The target is a bacterial Lon N-terminal domain-containing protein.

Target sequence: MRRLPLFPLDVVLFPGELLPLHIFEPRYRRMVARCLDTDHRFGLIYHDSDRFGPFLMEEGRVGALAAIERHHGLDDGRSFILVKGMGRFAIHDGLESAEPYYEAVVAEYDDEPGPRKLTARRQASIDLFRAAVSALQRRSSASPDFDADKEVSFRLAAFVQVDPEWRQDLLEMRKEEARLARLDEIFEQVIAGRAPEAEE

Starting binder sequence: SDEERLRLIKKAEAALEMLEIVIEGGGANFKQYAKKAYDPVFEVYEKLKAATDDNMDEAIREAKRVFQNLPFFFKN

Co-folded model of the target and the binder:
């Protein structure tokens, strides 16, 4: 378990994804400065105050561990940062903090141990993804290589444009097979020509 | 002023570098944002570099407007 600053946003960041941010609010300027002086890490957690009310640090909420990969300071303490999803966490306890931003004690949020290799199952979803891309008649200028011997579901999910609630549900799934099944549904609908929009 | 122009050029260069990284390695959800933001930022970067005394104030105003209107640089 560790102490982690939290940044509530209306986006979901998967492991391996890159997200550019403009940091202009005073509290998050302070959070970023603190991160740069420590380990470059903060928690990005999906929240939409218009839909869900005020952000609450409830036990069990799942978010993305974000690493600051690039930082460019601007005038007046603002900055551009590029963050990468490093993994997931679950809130254990919200902290009362003297800082103007949220802080919590968090635990790593890992997949459940699997009883067997998933290479063939992963390859099936990779094949569906490639068929879906082909069915959209899109020119892939960079068709990424996938390694079916390693976790692939979040890499595949990064190529699908879906709503944040779908992405949050996927982030919370602790079994890769479940995530792959959810992705297969999208890929199969694209191949059949019935999905309204699964871009790429 | 020329000092403000040069500062905005550095800001544009930093933004373009980060957007290029996302375009090359980002997922579909953030890649599309980066692509949409790239051309307006590149255009004002080029105008700032080419600015003369006659058009410097306009180039500066346009660059500030573009940076303020990038919707994926979040407020919360």
């Amino acid at each position: 378990m560790r102490r982690l600053p939290l940044f509530p946003l209306d986006v979901v960041l998967f492991p391996g994804e890159l997200l550019p941010l403009h940091i202009f609010e005073p509290r998050y300027r302070r959070m970023v400065a603190r991160c740069l002086d420590t380990d470059h890490r903060f928690g990005l957690i999906y929240h939409d105050s218009d839909r869900f009310g005020p952000f609450l640090m409830e036990e069990g909420r799942v978010g993305a561990l974000a690493a600051i990969e690039r930082h460019h300071g601007l005038d007046d303490g603002r900055s551009f940062i590029l963050v990468k999803g490093m993994g997931r966490f679950a809130i254990h306890d919200g902290l009362e903090s003297a800082e103007p931003y949220y802080e919590a004690v968090v635990a790593e949020y890992d997949d459940e141990p699997g009883p067997r290799k998933l290479t063939a199952r992963r390859q099936a979803s990779i094949d569906l993804f490639r068929a879906a891309v082909s069915a959209l008649q899109r020119r892939s200028s960079a068709s990424p290589d996938f390694d079916a011997d390693k976790e692939v579901s979040f890499r595949l999910a990064a190529f699908v444009q879906v709503d944040p609630e779908w992405r949050q549900d996927l982030l919370e799934m602790r079994k890769e097979e479940a995530r792959l099944a959810r992705l297969d549904e999208i890929f199969e609908q694209v191949i059949a020509g019935r999905a309204p929009e699964a871009e790429e | 002023s020329d000092e403000e122009r040069l500062r905005l050029i550095k800001k544009a260069e930093a933004a373009l570098e980060m957007l290029e990284i996302v375009i090359e390695g980002g997922g579909a959800n953030f890649k599309q944002y980066a692509k949409k933001a790239y051309d307006p930022v590149f255009e004002v970067y080029e105008k700032l570099k080419a600015a003369t005394d006659d058009n410097m104030d306009e180039a500066i105003r346009e660059a500030k407007r573009v940076f303020q209107n990038l919707p994926f640089f979040f407020k919360n």

All structures and effects of sequence changes here are computed predictions, not measurements.

## Mutant 1: K10V/A14L

Problem: In binder helix 1, Ala14 rests against target His72, which Lys10 only grazes. What happens to binding in the K10V/A14L mutant?

Solution: It is predicted to go down, so the starting binder remains the reference, the best design so far. No reliable pose emerges to show which replacement is responsible.

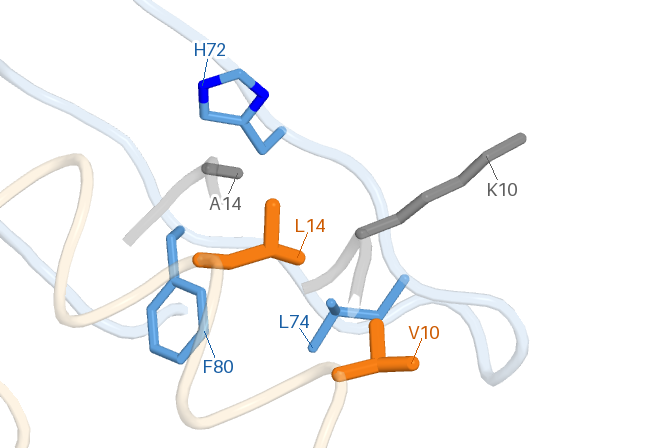
K10V/A14L, with old side chains gray, new ones orange, and target His72, Leu74 and Phe80 blue. In every panel, a dashed line is a polar contact in that particular model; the text counts only contacts that most of the models share.

## Mutant 2: F74I/K75R

Problem: In the binder's terminal loop, Phe74 contacts target Leu9, Val11 and Leu21, while Lys75 meets target Phe24. Does F74I/K75R weaken binding?

Solution: No, predicted binding looks unaffected, and the reference stays. Both positions keep their partners, probably because one remains hydrophobic and the other long and positive.

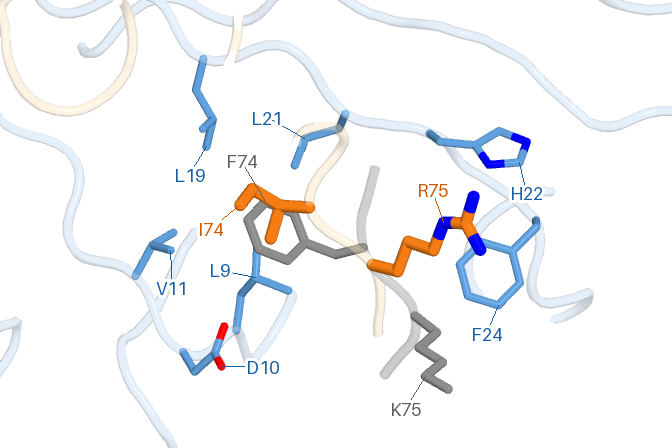
F74I/K75R beside target Leu9, Val11, Leu21 and Phe24.

## Mutant 3: R7E/F30Y

Problem: Binder Arg7, in helix 1, forms a salt bridge with target Asp75. Binder Phe30, in helix 2, contacts target Leu13, Glu17 and Leu19. Is R7E/F30Y expected to increase affinity?

Solution: No; a decrease is expected, and the pair is dropped. Glutamate might repel Asp75, or tyrosine's hydroxyl might fit poorly, but there is no dependable pose to check.

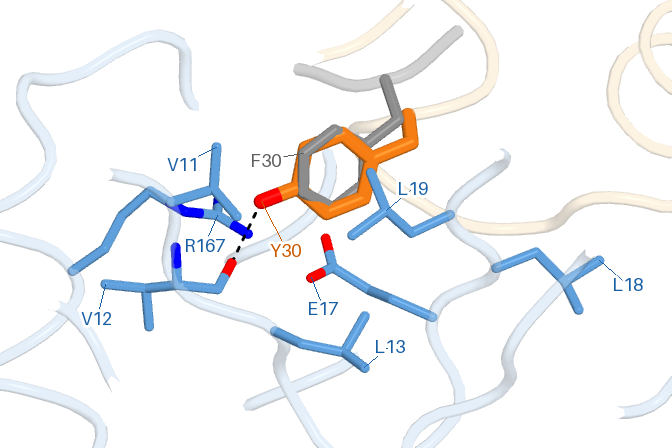
F30Y beside target Leu13, Glu17 and Leu19.

## Mutant 4: A15I

Problem: Binder Ala15, in helix 1, lies against target Phe80. Does A15I give better affinity than the reference has?

Solution: Yes, better predicted affinity, and this mutant becomes the reference. Ile15 still meets Phe80, and its larger hydrophobic side chain probably covers the ring more fully. Binder Leu70 now reaches that ring too.

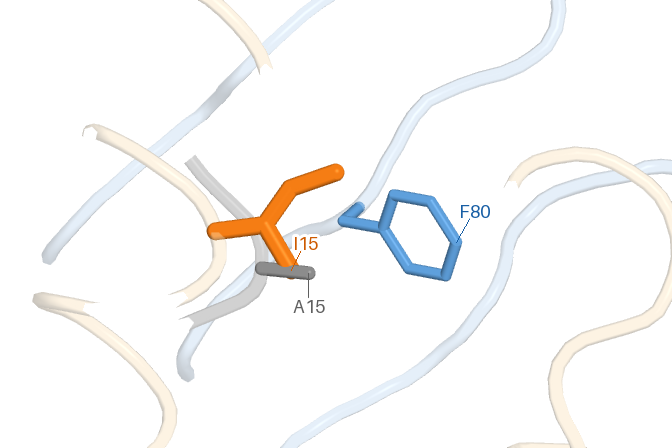
A15I beside target Phe80.

## Mutant 5: N76W

Problem: The binder's last residue, Asn76, touches target Pro8 and hydrogen-bonds through its backbone to target Ser49. After N76W, does the binder bind more or less avidly?

Solution: Less avidly, the prediction suggests, so Asn76 stays. Trp76 contacts target Pro8 and Leu9, but binder Lys75 loses its backbone hydrogen bonds to target Asp10. The bulky ring may displace the loop.

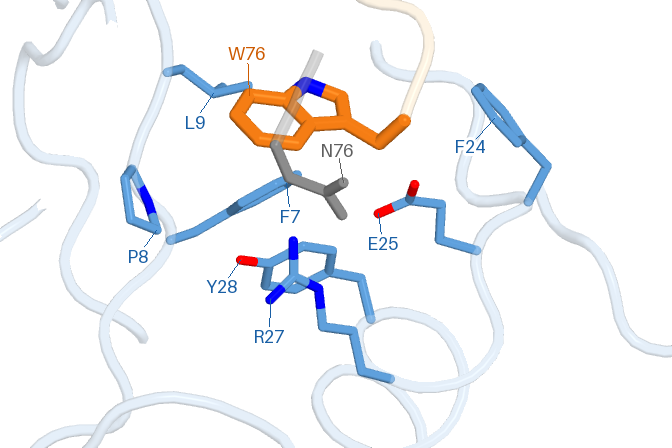
N76W near target Pro8 and Leu9, with the old binder laid onto the new pose.

## Mutant 6: E17Q/K64H

Problem: Binder Glu17, in helix 1, forms a salt bridge with target Arg70, while Lys64, in binder helix 3, brushes target Asp75. What happens to binding with E17Q/K64H?

Solution: Predicted binding stays put, as does the reference. Gln17 has no lasting partner and His64 remains peripheral, suggesting that this salt bridge is dispensable.

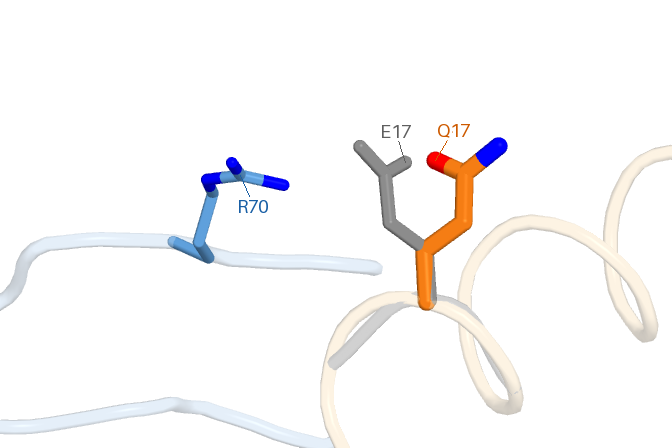
E17Q beside target Arg70.

## Mutant 7: A28T

Problem: Binder Ala28, in helix 2, shares a backbone hydrogen bond with target Ala158 and touches target Phe159. Does A28T weaken binding?

Solution: No, modelled binding looks unaffected, and Ala28 stays. Threonine keeps these contacts and adds a hydrogen bond to the Phe159 backbone, which may merely repay the cost of shedding water.

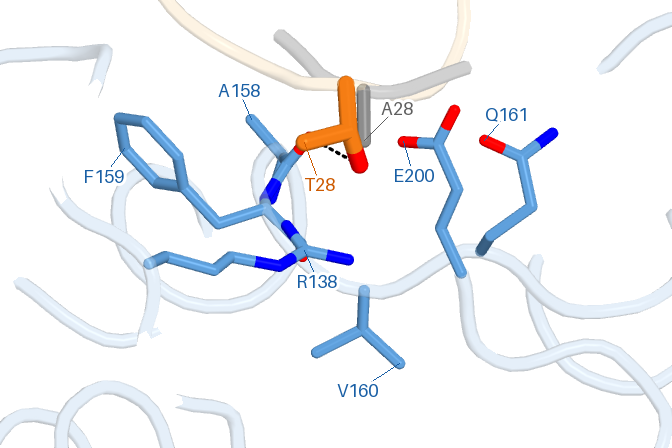
A28T beside target Ala158 and Phe159.

## Mutant 8: N29S/F67Q

Problem: Binder Asn29, in helix 2, hydrogen-bonds to the target's Val160 backbone and touches its Arg167. Binder Phe67, in helix 3, skims target His22, Leu74 and Phe80. Is N29S/F67Q expected to increase affinity?

Solution: No; no change is expected, and neither replacement is kept. Ser29 hydrogen-bonds with target Ala158, Val160 and Arg167, apparently an adequate polar substitute, while Gln67 stays marginal.

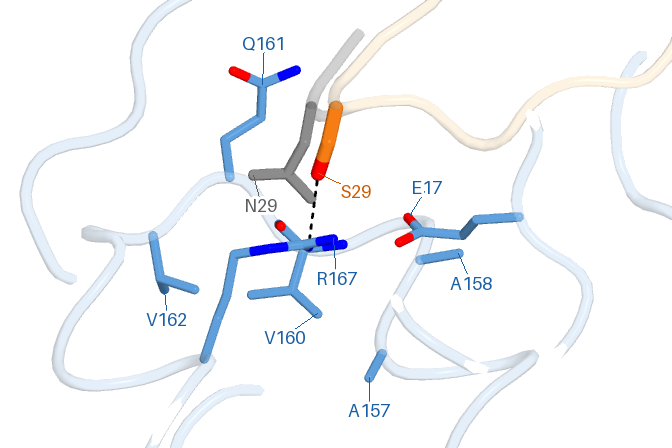
N29S beside target Ala158, Val160 and Arg167.

## Mutant 9: V22N

Problem: Binder Val22, in helix 1, sits against target Pro20. Does V22N give better affinity than the reference has?

Solution: No, poorer predicted affinity, so Val22 stays. Asn22 still meets Pro20 and hydrogen-bonds to the target's Leu18 backbone, but that probably cannot offset placing an amide against a nonpolar ring.

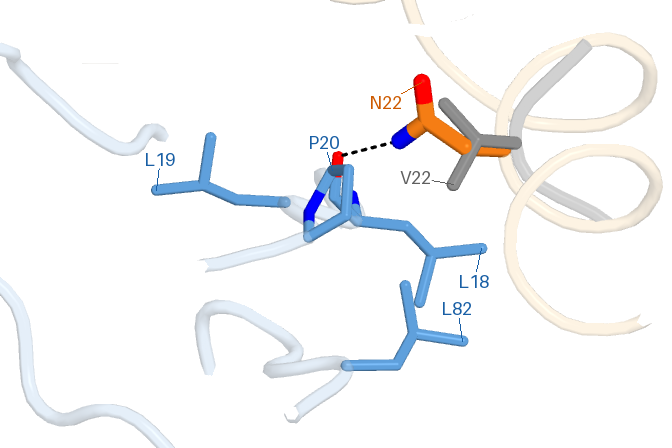
V22N beside target Leu18 and Pro20.

## Mutant 10: N76Q

Problem: Binder Asn76 ends the loop against target Pro8 and Ser49. After N76Q, does the binder bind more or less avidly?

Solution: Apparently neither; computed binding looks unchanged, and the reference stands. Gln76 meets target Tyr28 instead. A modest polar side chain seems easier to accommodate here than tryptophan.

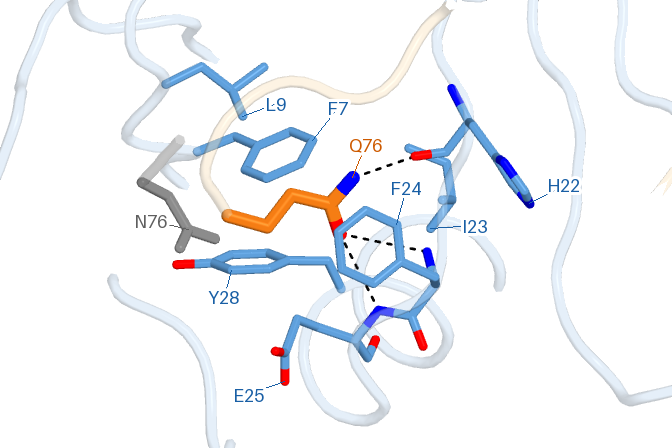
N76Q near target Phe24, Glu25 and Tyr28.

## Mutant 11: K75Y

Problem: In the reference's loop, Lys75 forms salt bridges with target Asp48 and Asp50, and its backbone hydrogen-bonds to target Asp10. What happens to binding with K75Y?

Solution: It is predicted to fall, so Lys75 stays. Tyr75 loses those interactions and only grazes target Pro8 and Leu9. The acidic patch probably favors a positive charge, consistent with the tolerance of arginine in mutant 2.

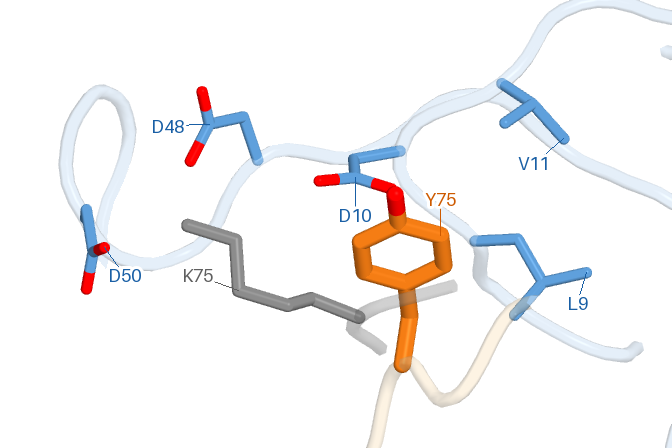
K75Y near target Asp10, Asp48 and Asp50.

## Mutant 12: M18I/F30G

Problem: Binder Met18, in helix 1, touches target Phe80. Binder Phe30, in helix 2, lies against target Val11, Glu17 and Leu19. Does M18I/F30G weaken binding?

Solution: No, it greatly strengthens predicted binding, and both replacements enter the reference. Ile18 nestles among target Arg70, His72, Phe80, Ile81 and Leu82, while Gly30 hardly reaches the target. Isoleucine may fit better, or removing the ring may let the binder settle; this mutant cannot separate the effects.

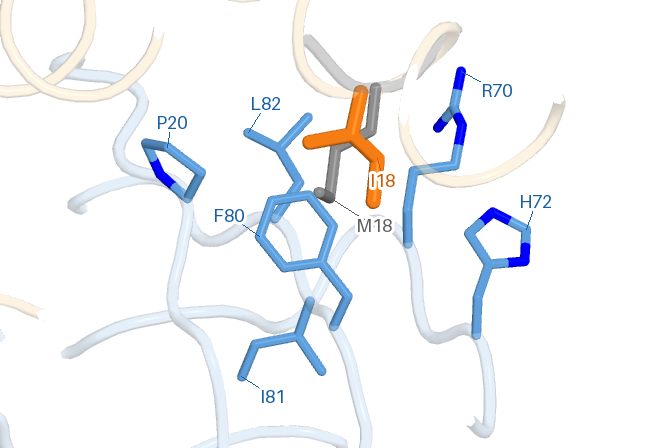
M18I beside target Arg70, His72, Phe80 and Leu82.

## Mutant 13: G30I

Problem: Binder Gly30, in helix 2, lightly brushes target Leu18, Leu19 and Pro20. Is G30I expected to increase affinity?

Solution: No; a large decrease is expected, so Gly30 stays. Ile30 contacts Pro20, but binder Arg7, Ile15 and Leu19 lose their respective contacts with target Asp75, Leu74 and Phe80. Bulk here may shift helix 1 out of place.

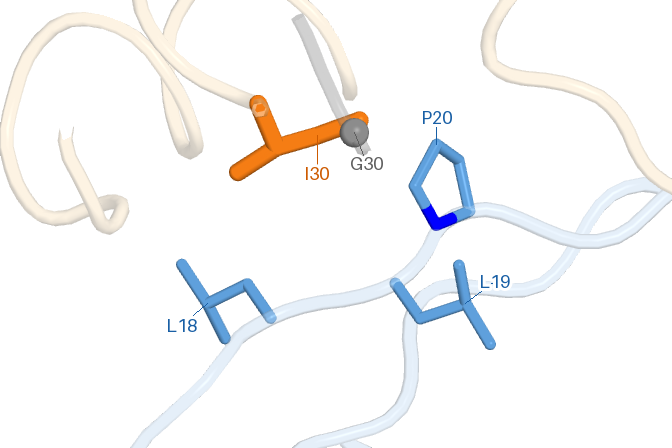
G30I beside target Leu18, Leu19 and Pro20.

## Mutant 14: I15L/I18E

Problem: In binder helix 1, Ile15 contacts target Leu74 and Phe80, and Ile18 contacts target Arg70, His72 and Phe80 through Leu82. Does I15L/I18E give better affinity than the reference has?

Solution: No, far poorer predicted affinity, and both isoleucines stay. Leu15 retains only Phe80. Glu18 gains a salt bridge to Arg70 and a hydrogen bond to His72 but loses target Ile81 and Leu82. Burying a charge is probably costly, though leucine's different shape may contribute.

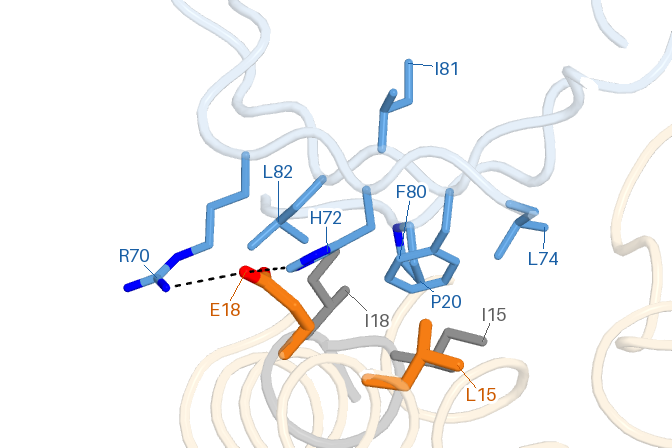
I15L/I18E beside target Arg70, His72, Leu74 and Phe80.

## Mutant 15: R7K

Problem: Binder Arg7, in helix 1, pairs with target Asp75. After R7K, does the binder bind more or less avidly?

Solution: Apparently neither; predicted binding is unchanged, and Arg7 stays. Lys7 makes no persistent contact, but binder Lys11 takes up a salt bridge with Asp75, which may compensate.

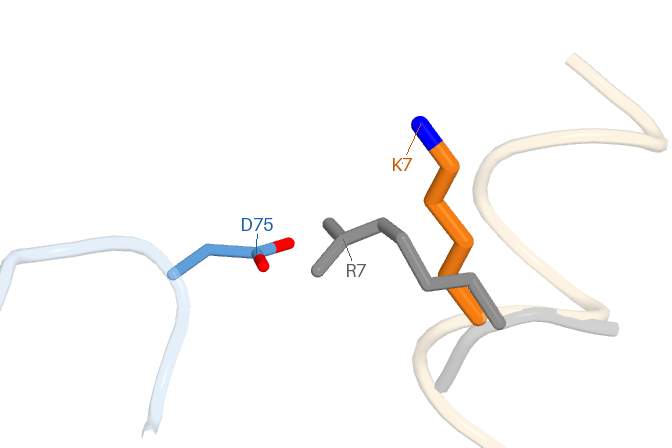
R7K near target Asp75.

## Mutant 16: I15N/G25Y

Problem: In binder helix 1, Ile15 rests on target Leu74 and Phe80, while Gly25 skims target Leu18. What happens to binding with I15N/G25Y?

Solution: It is expected to go down, and the reference stands. Asn15 retains only Phe80, Tyr25 remains marginal, and binder Leu70 loses target His22 and Phe80. Lost hydrophobic cover at position 15 is a plausible cause, although neither replacement is tested alone.

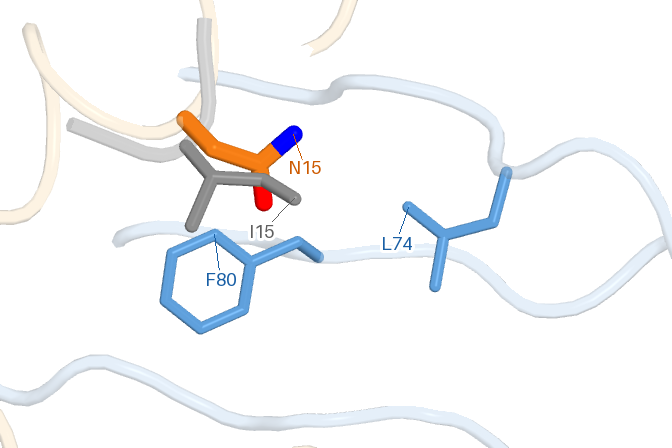
I15N beside target Leu74 and Phe80.

## Mutant 17: A28K

Problem: Binder Ala28, in helix 2, shares a backbone hydrogen bond with target Ala158 and now touches target Gln161. Does A28K weaken binding?

Solution: No, computed binding looks unaffected, and Ala28 stays. Lys28 keeps the bond and contacts target Phe159 and Val160, despite the like charge of target Arg138 nearby. As with threonine, the backbone seems to matter more than the side chain.

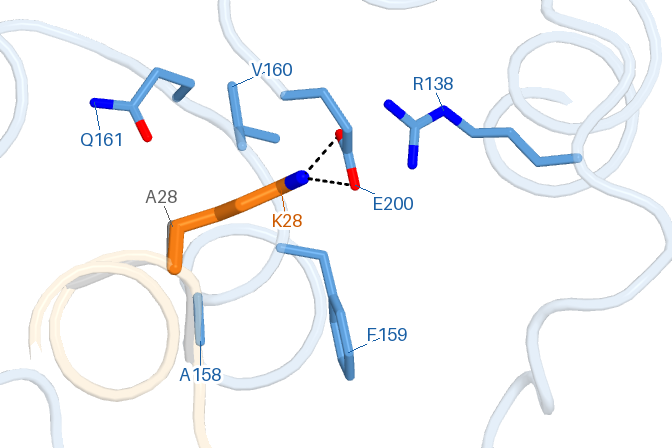
A28K near target Arg138, Ala158, Phe159 and Val160.

## Mutant 18: K11D/F72S

Problem: Binder Lys11, in helix 1, hydrogen-bonds to the target's Gly73 backbone and touches its Leu74. Phe72, in the binder's loop, meets target Phe24. Is K11D/F72S expected to increase affinity?

Solution: Yes, an increase is expected, and both replacements are kept. Asp11 hydrogen-bonds to target His72 and retains Leu74, while Ser72 still meets Phe24. Binder Phe73 gains contact with target Leu9 and a backbone hydrogen bond with target Asp10. The His72 bond, a resettled loop or both may be responsible.

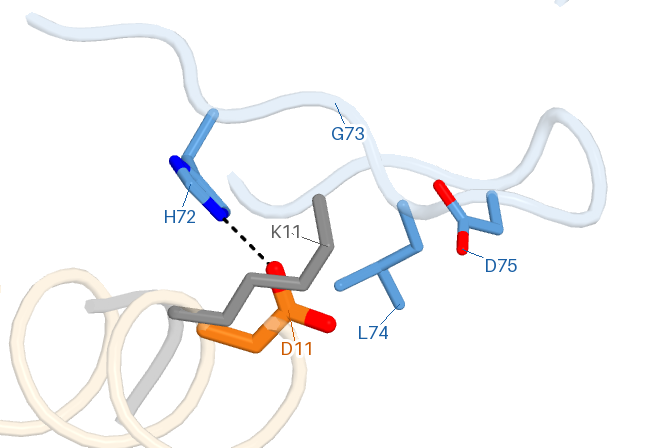
K11D beside target His72, Gly73 and Leu74.

## What the target favors

The best design overall carries K11D/A15I/M18I/F30G/F72S and is predicted to bind far better than the starting binder.

Final sequence: SDEERLRLIKDAEAILEILEIVIEGGGANGKQYAKKAYDPVFEVYEKLKAATDDNMDEAIREAKRVFQNLPSFFKN

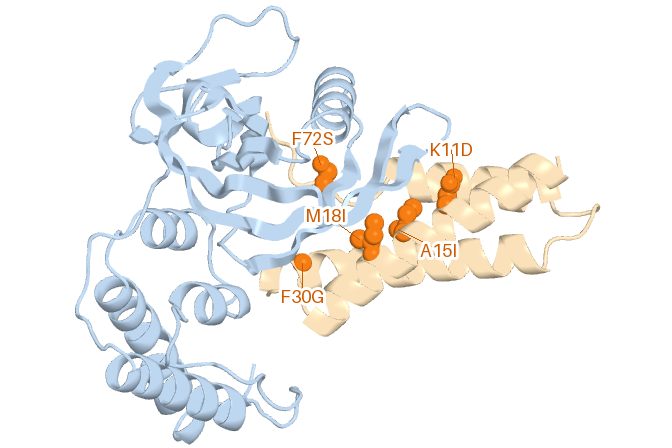
The final complex, with the target pale blue, the binder pale orange and the changed side chains as orange spheres.

The predictions favor a hydrophobic face on binder helix 1: isoleucines at positions 15 and 18 over the target strand bearing Phe80, and valine at 22 against target Pro20. They favor glycine at binder position 30, whereas position 28 bonds through its backbone and accepts alanine, threonine or lysine.

In the binder's loop, the favored arrangement has hydrophobic residues at 73 and 74 near target Leu9, a positive residue at 75 facing target Asp48 and Asp50, and a modest polar residue at 76. Binder Asp11 and Ser72 are favored as a pair.

The predictions argue against bulk at binder positions 30 and 76, loss of the charge at 75, and polar residues at 22 and probably at 15 and 18. On that hydrophobic face, a new hydrogen bond or salt bridge does not appear to make up for lost nonpolar contact.